# Binder replacements against a ParB/Sulfiredoxin domain-containing protein

The target is a ParB/Sulfiredoxin domain-containing protein from Pseudomonadota.

Target sequence: MRKQYHFRKVENDTYIWDVDNLVAFTQHFKVKEIPLSDIQELEEAYWYPDTHPTTQNILEHMQLIQQADFTYPIILCSQGRLMDGMHRVGKAKILGKDTISAVQFEIDPQADFINVDENDLIYDD

Starting minibinder sequence: QLDLAYYESLLRGPELSPRERRQLWYLYYFVADNPEYLSPEQRRRIEAIERDYRNRIRDDETERAFLEEIVRALVEAQNQ

Predicted structure:
Amino acid sequence: MRKQYHFRKVENDTYIWDVDNLVAFTQHFKVKEIPLSDIQELEEAYWYPDTHPTTQNILEHMQLIQQADFTYPIILCSQGRLMDGMHRVGKAKILGKDTISAVQFEIDPQADFINVDENDLIYDD
Amino acid sequence: QLDLAYYESLLRGPELSPRERRQLWYLYYFVADNPEYLSPEQRRRIEAIERDYRNRIRDDETERAFLEEIVRALVEAQNQ
């Protein structure tokens, strides 16, 4: 499985969660169907918030959307924000679905890293 | 299966390493997912702690306090 991180900017800080931990924490959570209209990230610049993506960048994400697997629920924080599954959300939207399977934290875990260079995130302890 | 003495030992130092933090969070999420391992009193205390800390864990101090309360509840109410 591809190593992934979730990033969230709050003021001048970038908070980073290791998605492998999020999956492990939620693997036994009850799955619920939520409306795609509740997924705010569809209306945001999710992958390239500060840049303009190249055509190659768009094609890479389109391939990931086409390959997305609905077997795995998306992961939401306690406030309903997306922590994992943006390609599944994209696929559900393109297919015209009204809902998507999700798990949601009641108590959010703290970030695994704060303000760490993305290139350094590949290191494990 | 749950070695509570080990989890207590992680809380003896002044700070939690990233690894220790992850292990304590895993303990919490594991017991939340597997209530059959909890005594009735452990479950009640865990639920109360969750209510007290919902939307309030925003810094290392509050995070540590939450994890300490979870471990304390598990240890103190183990046979209740």

All structures and binding outcomes here are computational estimates, and none has been measured.

## Tyr29Phe + Tyr53Leu

Q: Should Tyr29Phe + Tyr53Leu in the binder be avoided?

A: Yes, predicted binding drops. Binder Tyr29 nestles among target Phe25, Phe29, Phe105 and Pro109 and hydrogen-bonds to the target's Ile107 backbone, while binder Tyr53 has no steady contact. The variant has no reliable pose. Losing the Tyr29 hydroxyl may be responsible, but neither replacement is tested alone.

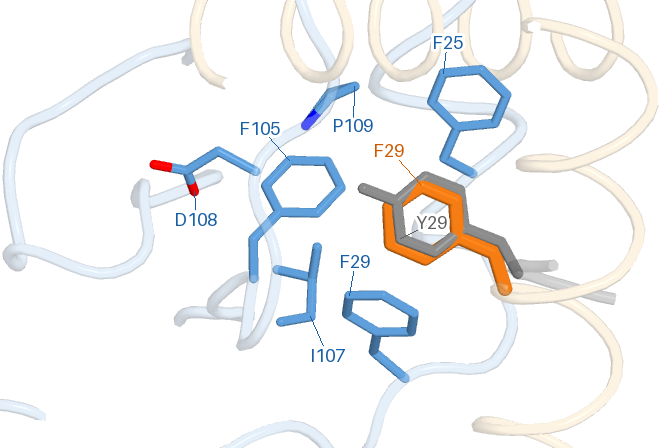
Tyr29Phe overlaid on the earlier pose, with the old side chain gray, the new one orange, and target residues including Phe25, Phe29 and Ile107 blue. The close-ups each come from a single predicted structure, whose polar contacts are dashed; the discussion ignores those that don't recur across predictions.

## Asp59Tyr + Phe66Tyr

Q: What consequence does Asp59Tyr + Phe66Tyr have for binding?

A: Predicted binding becomes weaker. Binder Phe66 rests against target Ile107, and binder Asp59 only grazes target Gln110. An added hydroxyl may suit that nonpolar isoleucine poorly, but the variant cannot be placed confidently, and either replacement could be responsible.

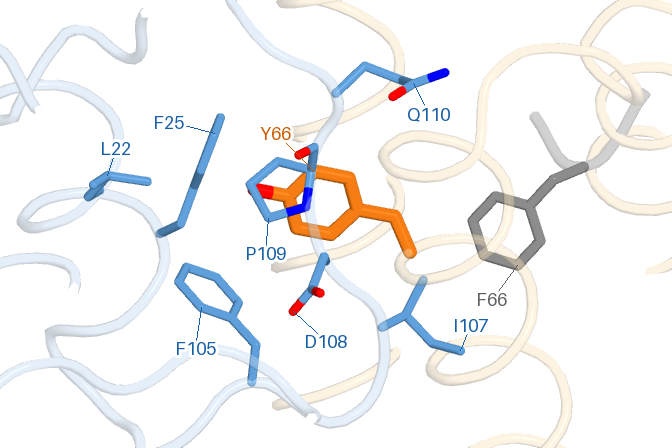
Phe66Tyr overlaid on the earlier pose, near target Ile107 and Pro109.

## Asp33Ala

Q: What is the likely effect of Asp33Ala?

A: Likely a loss in predicted binding. Binder Asp33 lies against target His28 and Phe29. Alanine gives no dependable pose, so the cause is unclear. The starting design remains the best so far.

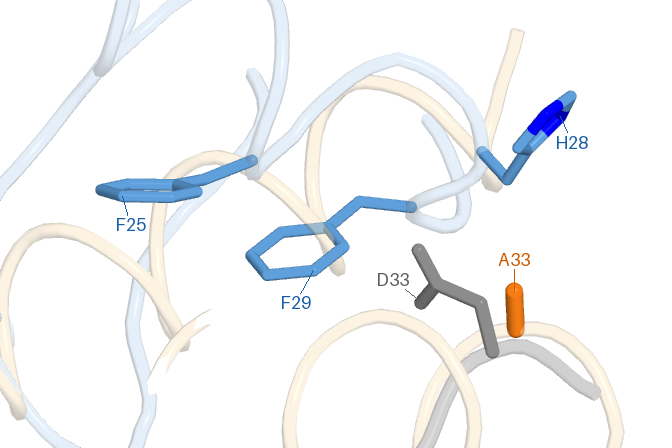
Asp33Ala overlaid on the earlier pose, near target His28 and Phe29.

## Glu20Asp + Ile57Pro

Q: Up, down or flat: binding after Glu20Asp + Ile57Pro?

A: Up, by prediction, and both replacements are kept. Binder position 20 has no steady contact either way, and proline gives up the contact of loop residue Ile57 with target Gln110. However, binder Arg58 gains a hydrogen bond to the target's Asp108 backbone, and binder Asp60 gains one to Gln110. Binder Arg54 shifts its packing from target Glu106 to Ile107. Proline restricts backbone motion and may shape the loop for these contacts.

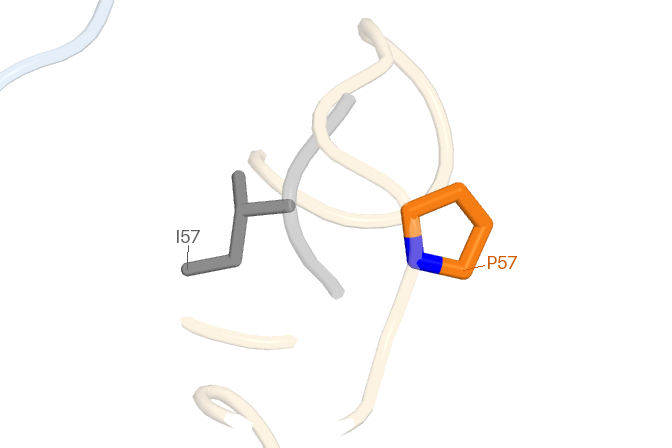
Ile57Pro, with the old binder overlaid on the new pose and no target residue close enough to draw.

## Arg51Ala + Glu63Thr

Q: Does Arg51Ala + Glu63Thr strengthen, weaken or preserve binding?

A: It strengthens binding, by this computed estimate, and both replacements carry forward. Binder position 51 has no steady contact before or after. In helix 4, Thr63 touches target Gln110 as glutamate did, while binder Arg21 gains a hydrogen bond to that glutamine and Arg58 settles against it. The shorter, neutral threonine may make room for them, though its contribution is not isolated.

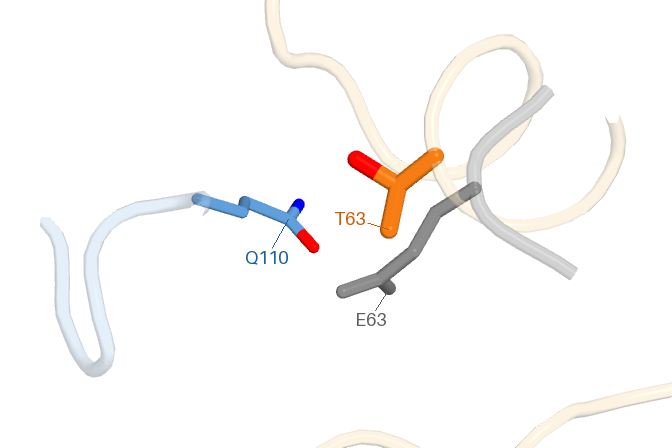
Glu63Thr beside target Gln110.

## Arg21Asp + Arg54Glu

Q: Should Arg21Asp + Arg54Glu be avoided?

A: Yes, predicted binding drops sharply. In the best design so far, binder Arg21 hydrogen-bonds to target Gln110, and binder Arg54 forms a salt bridge with target Glu106. No reliable pose emerges with both charges reversed, plausibly because this acidic stretch of the target repels the new carboxylates.

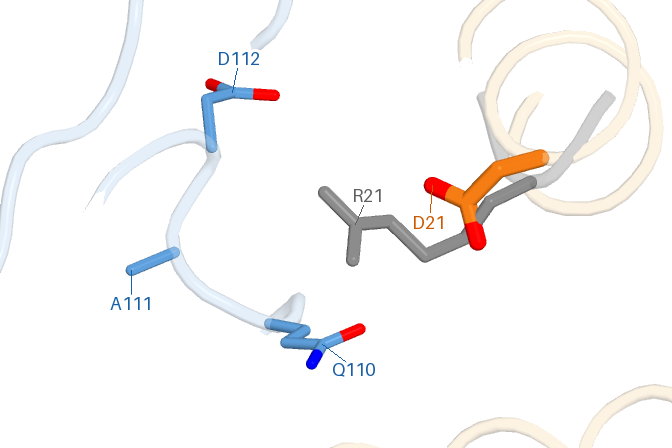
Arg21Asp overlaid on the earlier pose, near target Gln110 and Asp112.

## Asp33Gly

Q: What consequence does Asp33Gly have for binding?

A: Predicted binding becomes much stronger, making this the best design so far. Glycine only brushes target His28 and Phe29, where aspartate packed, but binder Phe30 now meets His28. Since alanine fares poorly in the starting design, the benefit may require glycine's backbone freedom or its complete lack of a side chain.

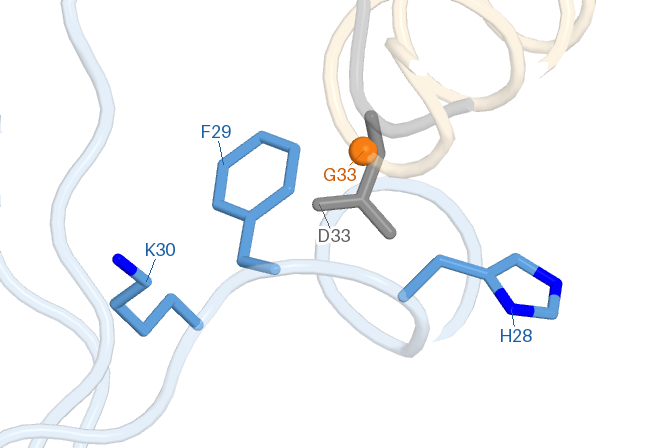
Asp33Gly beside target His28, Phe29 and Lys30.

## Phe30Arg + Glu50Leu

Q: What is the likely effect of Phe30Arg + Glu50Leu?

A: A large loss in binding is expected. Binder Leu50 removes a negative charge near target Glu106 and packs against both it and target Ile107, which looks helpful. Yet binder Arg30 hardly reaches target His28. Losing the aromatic contact there may outweigh any benefit, although the two effects cannot be separated.

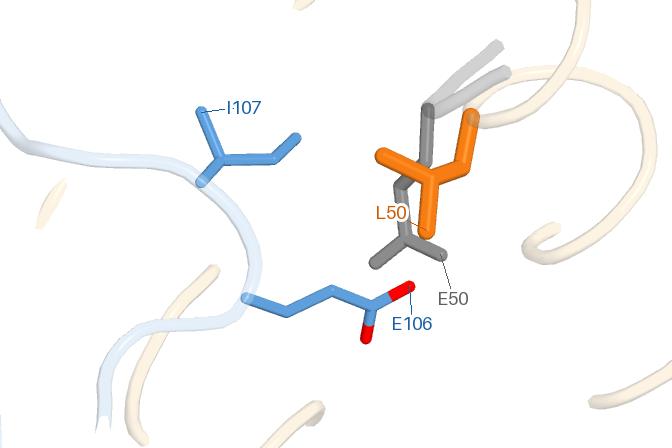
Glu50Leu beside target Glu106 and Ile107.

## Asp60Leu + Thr63Phe

Q: Up, down or flat: binding after Asp60Leu + Thr63Phe?

A: About flat, by prediction, so neither is kept. Binder Leu60 loses aspartate's hydrogen bond to target Gln110, while Phe63 maintains the packing there. Among other shifts, binder Trp25 gains a hydrogen bond to Gln110, so gains and losses may cancel.

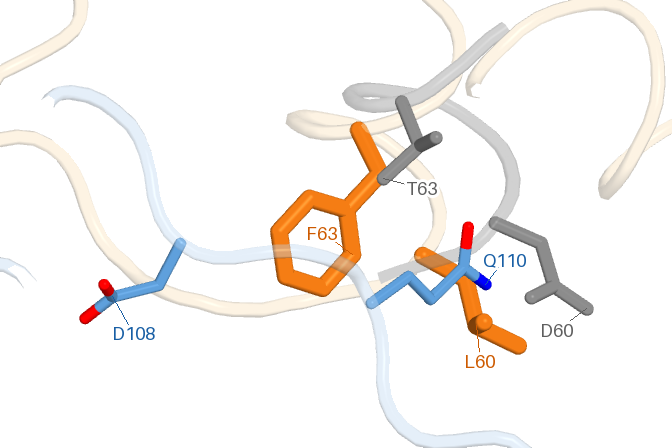
Thr63Phe + Asp60Leu beside target Asp108 and Gln110.

## Tyr29Gln

Q: Does Tyr29Gln strengthen, weaken or preserve binding?

A: It greatly weakens modelled binding, leaving no trustworthy pose. Glutamine can form hydrogen bonds, but probably cannot replace the tyrosine ring against target Phe25, Phe29, Phe105 and Pro109.

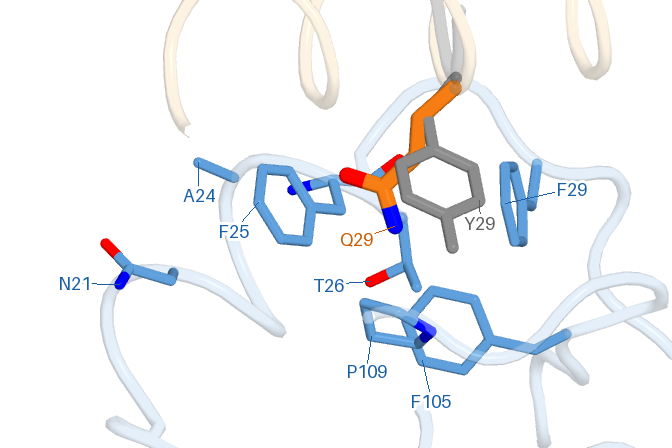
Tyr29Gln overlaid on the earlier pose, near target Phe25, Phe29 and Phe105.

## Tyr29Glu

Q: Should Tyr29Glu be avoided?

A: Yes, predicted binding falls steeply, and the binder cannot be placed reliably. Glutamate removes the ring and would bring a charge into the same nonpolar target patch, where shedding its water is probably costly.

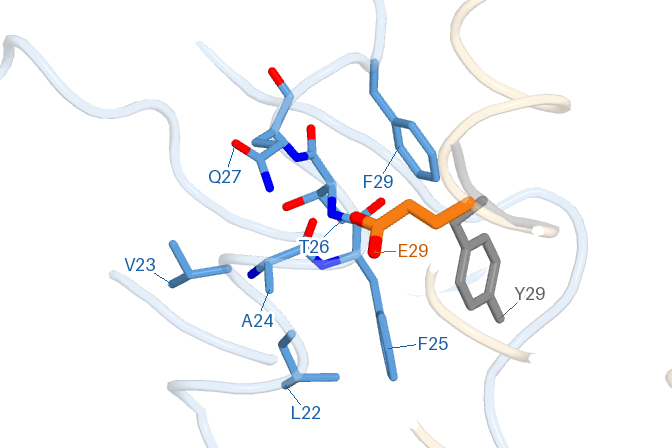
Tyr29Glu overlaid on the earlier pose, near target Phe25 and Phe29.

## Asn34Gln

Q: What consequence does Asn34Gln have for binding?

A: Essentially none is predicted, and it is not kept. Binder loop residue Asn34 skims target His28. The longer glutamine makes fuller contact, and binder Tyr26 reaches target Ala24, but these additions apparently count for little.

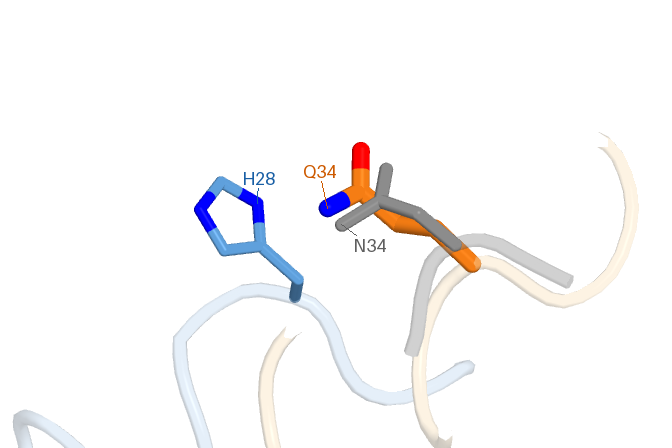
Asn34Gln beside target His28.

## Tyr29Glu + Arg58Ile

Q: What is the likely effect of Tyr29Glu + Arg58Ile?

A: A large predicted loss, with no dependable pose. The binder gives up its Tyr29 ring along with Arg58, which hydrogen-bonds to target Asp108 and Gln110. Tyr29Glu is very damaging alone, so the cost of isoleucine is unknown.

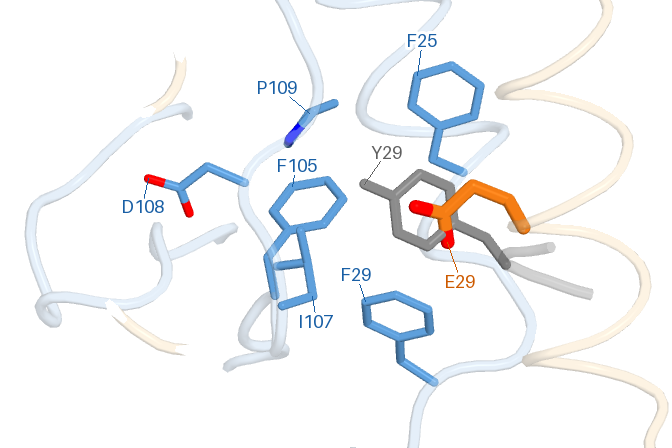
Tyr29Glu with target Phe25, Phe29, Phe105 and Ile107.

## Arg21Thr + Tyr29Met

Q: Up, down or flat: binding after Arg21Thr + Tyr29Met?

A: Far down, by prediction. Binder Met29 still touches target Phe25, Phe29, Phe105 and Pro109, but lacks the hydrogen bond to the target's Ile107 backbone. Binder Thr21 also loses arginine's hydrogen bond to target Gln110. Nonpolar packing alone seems insufficient, though either lost bond could matter.

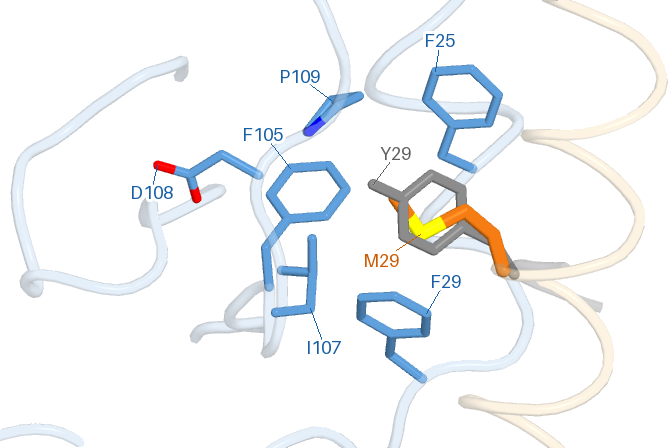
Tyr29Met among target Phe25, Phe29, Phe105 and Ile107.

## Ser17Asp + Gly33Ser

Q: Does Ser17Asp + Gly33Ser strengthen, weaken or preserve binding?

A: It weakens binding greatly, by this computed estimate, and the pose becomes uncertain. Binder Ser17 has no steady target contact, whereas Gly33 sits beside target His28 and Phe29. Restoring a side chain there may hinder a close approach, consistent with alanine and aspartate, but Ser17Asp could contribute.

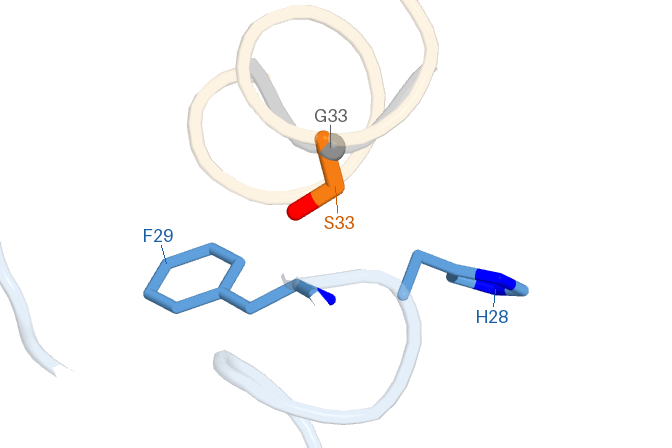
Gly33Ser overlaid on the earlier pose, near target His28 and Phe29.

## Arg22Lys + Tyr29Glu

Q: Should Arg22Lys + Tyr29Glu be avoided?

A: Yes, expected binding drops heavily, without a reliable pose. Binder Arg22 lies against target Asn21 and Phe25, and lysine keeps its charge. Tyr29Glu could explain the whole loss, so lysine cannot be judged.

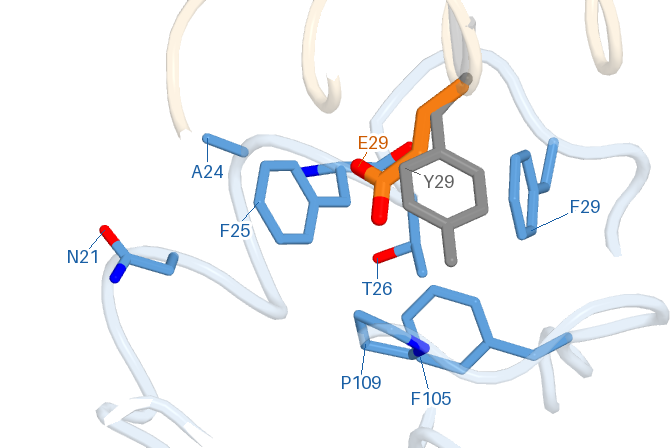
Tyr29Glu overlaid on the earlier pose, near target Phe25, Phe29 and Phe105.

## Asn34Tyr

Q: What consequence does Asn34Tyr have for binding?

A: Predicted binding becomes much weaker. Beside target His28, this binder loop accepts asparagine or flexible glutamine. A bulky, rigid ring may not fit, although no dependable pose is available to show it.

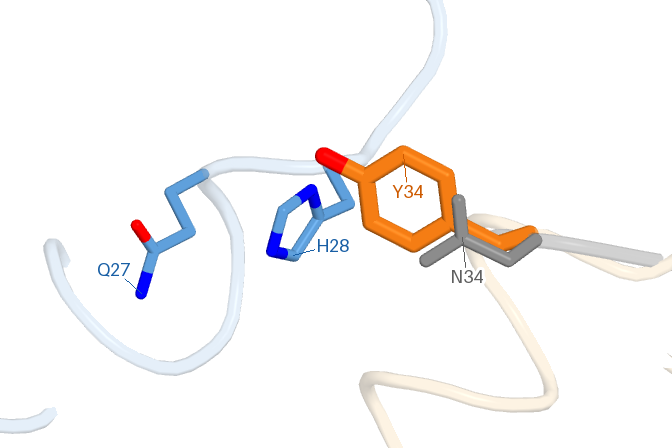
Asn34Tyr overlaid on the earlier pose, near target Gln27 and His28.

## Trp25Gln

Q: What is the likely effect of Trp25Gln?

A: A gain in binding is predicted, and the replacement is kept. In helix 2, binder Trp25 touches target Phe25, Ile107, Pro109 and Gln110, while glutamine retains only Phe25. Binder Thr63 gains a hydrogen bond to Gln110, but Arg58 loses one, and binder Tyr53 and Arg54 leave Ile107. These contacts do not readily explain the gain.

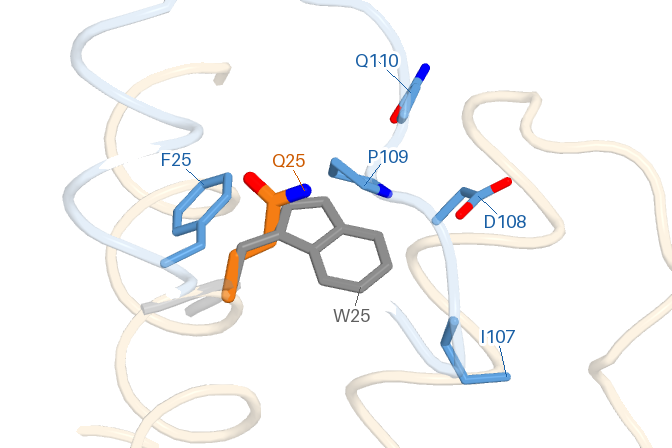
Trp25Gln beside target Phe25, Ile107, Pro109 and Gln110.

## Glu20Asp + Trp25Gln + Asp33Gly + Arg51Ala + Ile57Pro + Glu63Thr

The best design overall carries these replacements. It has a confidently modelled interface and is predicted to bind far better than the start.

Final sequence: QLDLAYYESLLRGPELSPRDRRQLQYLYYFVAGNPEYLSPEQRRRIEAIEADYRNRPRDDETTRAFLEEIVRALVEAQNQ

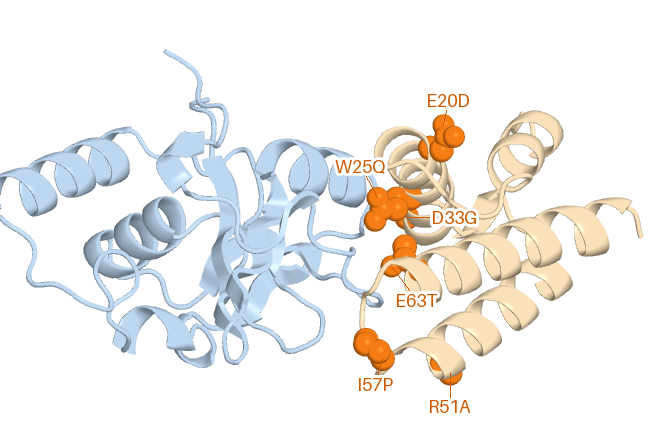
The final complex, with the target pale blue, the binder pale orange and side chains that differ from the start as orange spheres.

The predictions favor tyrosine at binder position 29, where it combines a ring against the target's phenylalanine cluster with a hydrogen bond to the target's Ile107 backbone. Around it, binder Arg22, Gln25 and Tyr26 cover target Phe25, with glutamine preferred to tryptophan at 25. Binder aromatics Tyr28 and Phe66 meet target Ile107. Near target His28, the favored arrangement is glycine at binder position 33, phenylalanine at 30 and an amide at 34.

Target Asp108 and Gln110 take polar partners: binder Arg21, Arg58, Asp60 and Thr63, perhaps helped by Pro57 shaping the loop. Positions 60 and 63 also tolerate a nonpolar pair.

The predictions argue against glutamine or glutamate at binder position 29, a side chain at 33 and tyrosine at 34. Less certainly, because the evidence comes from paired replacements, they also disfavor losing the Tyr29 hydroxyl, exchanging Phe30 for arginine, and making positions 21 and 54 acidic.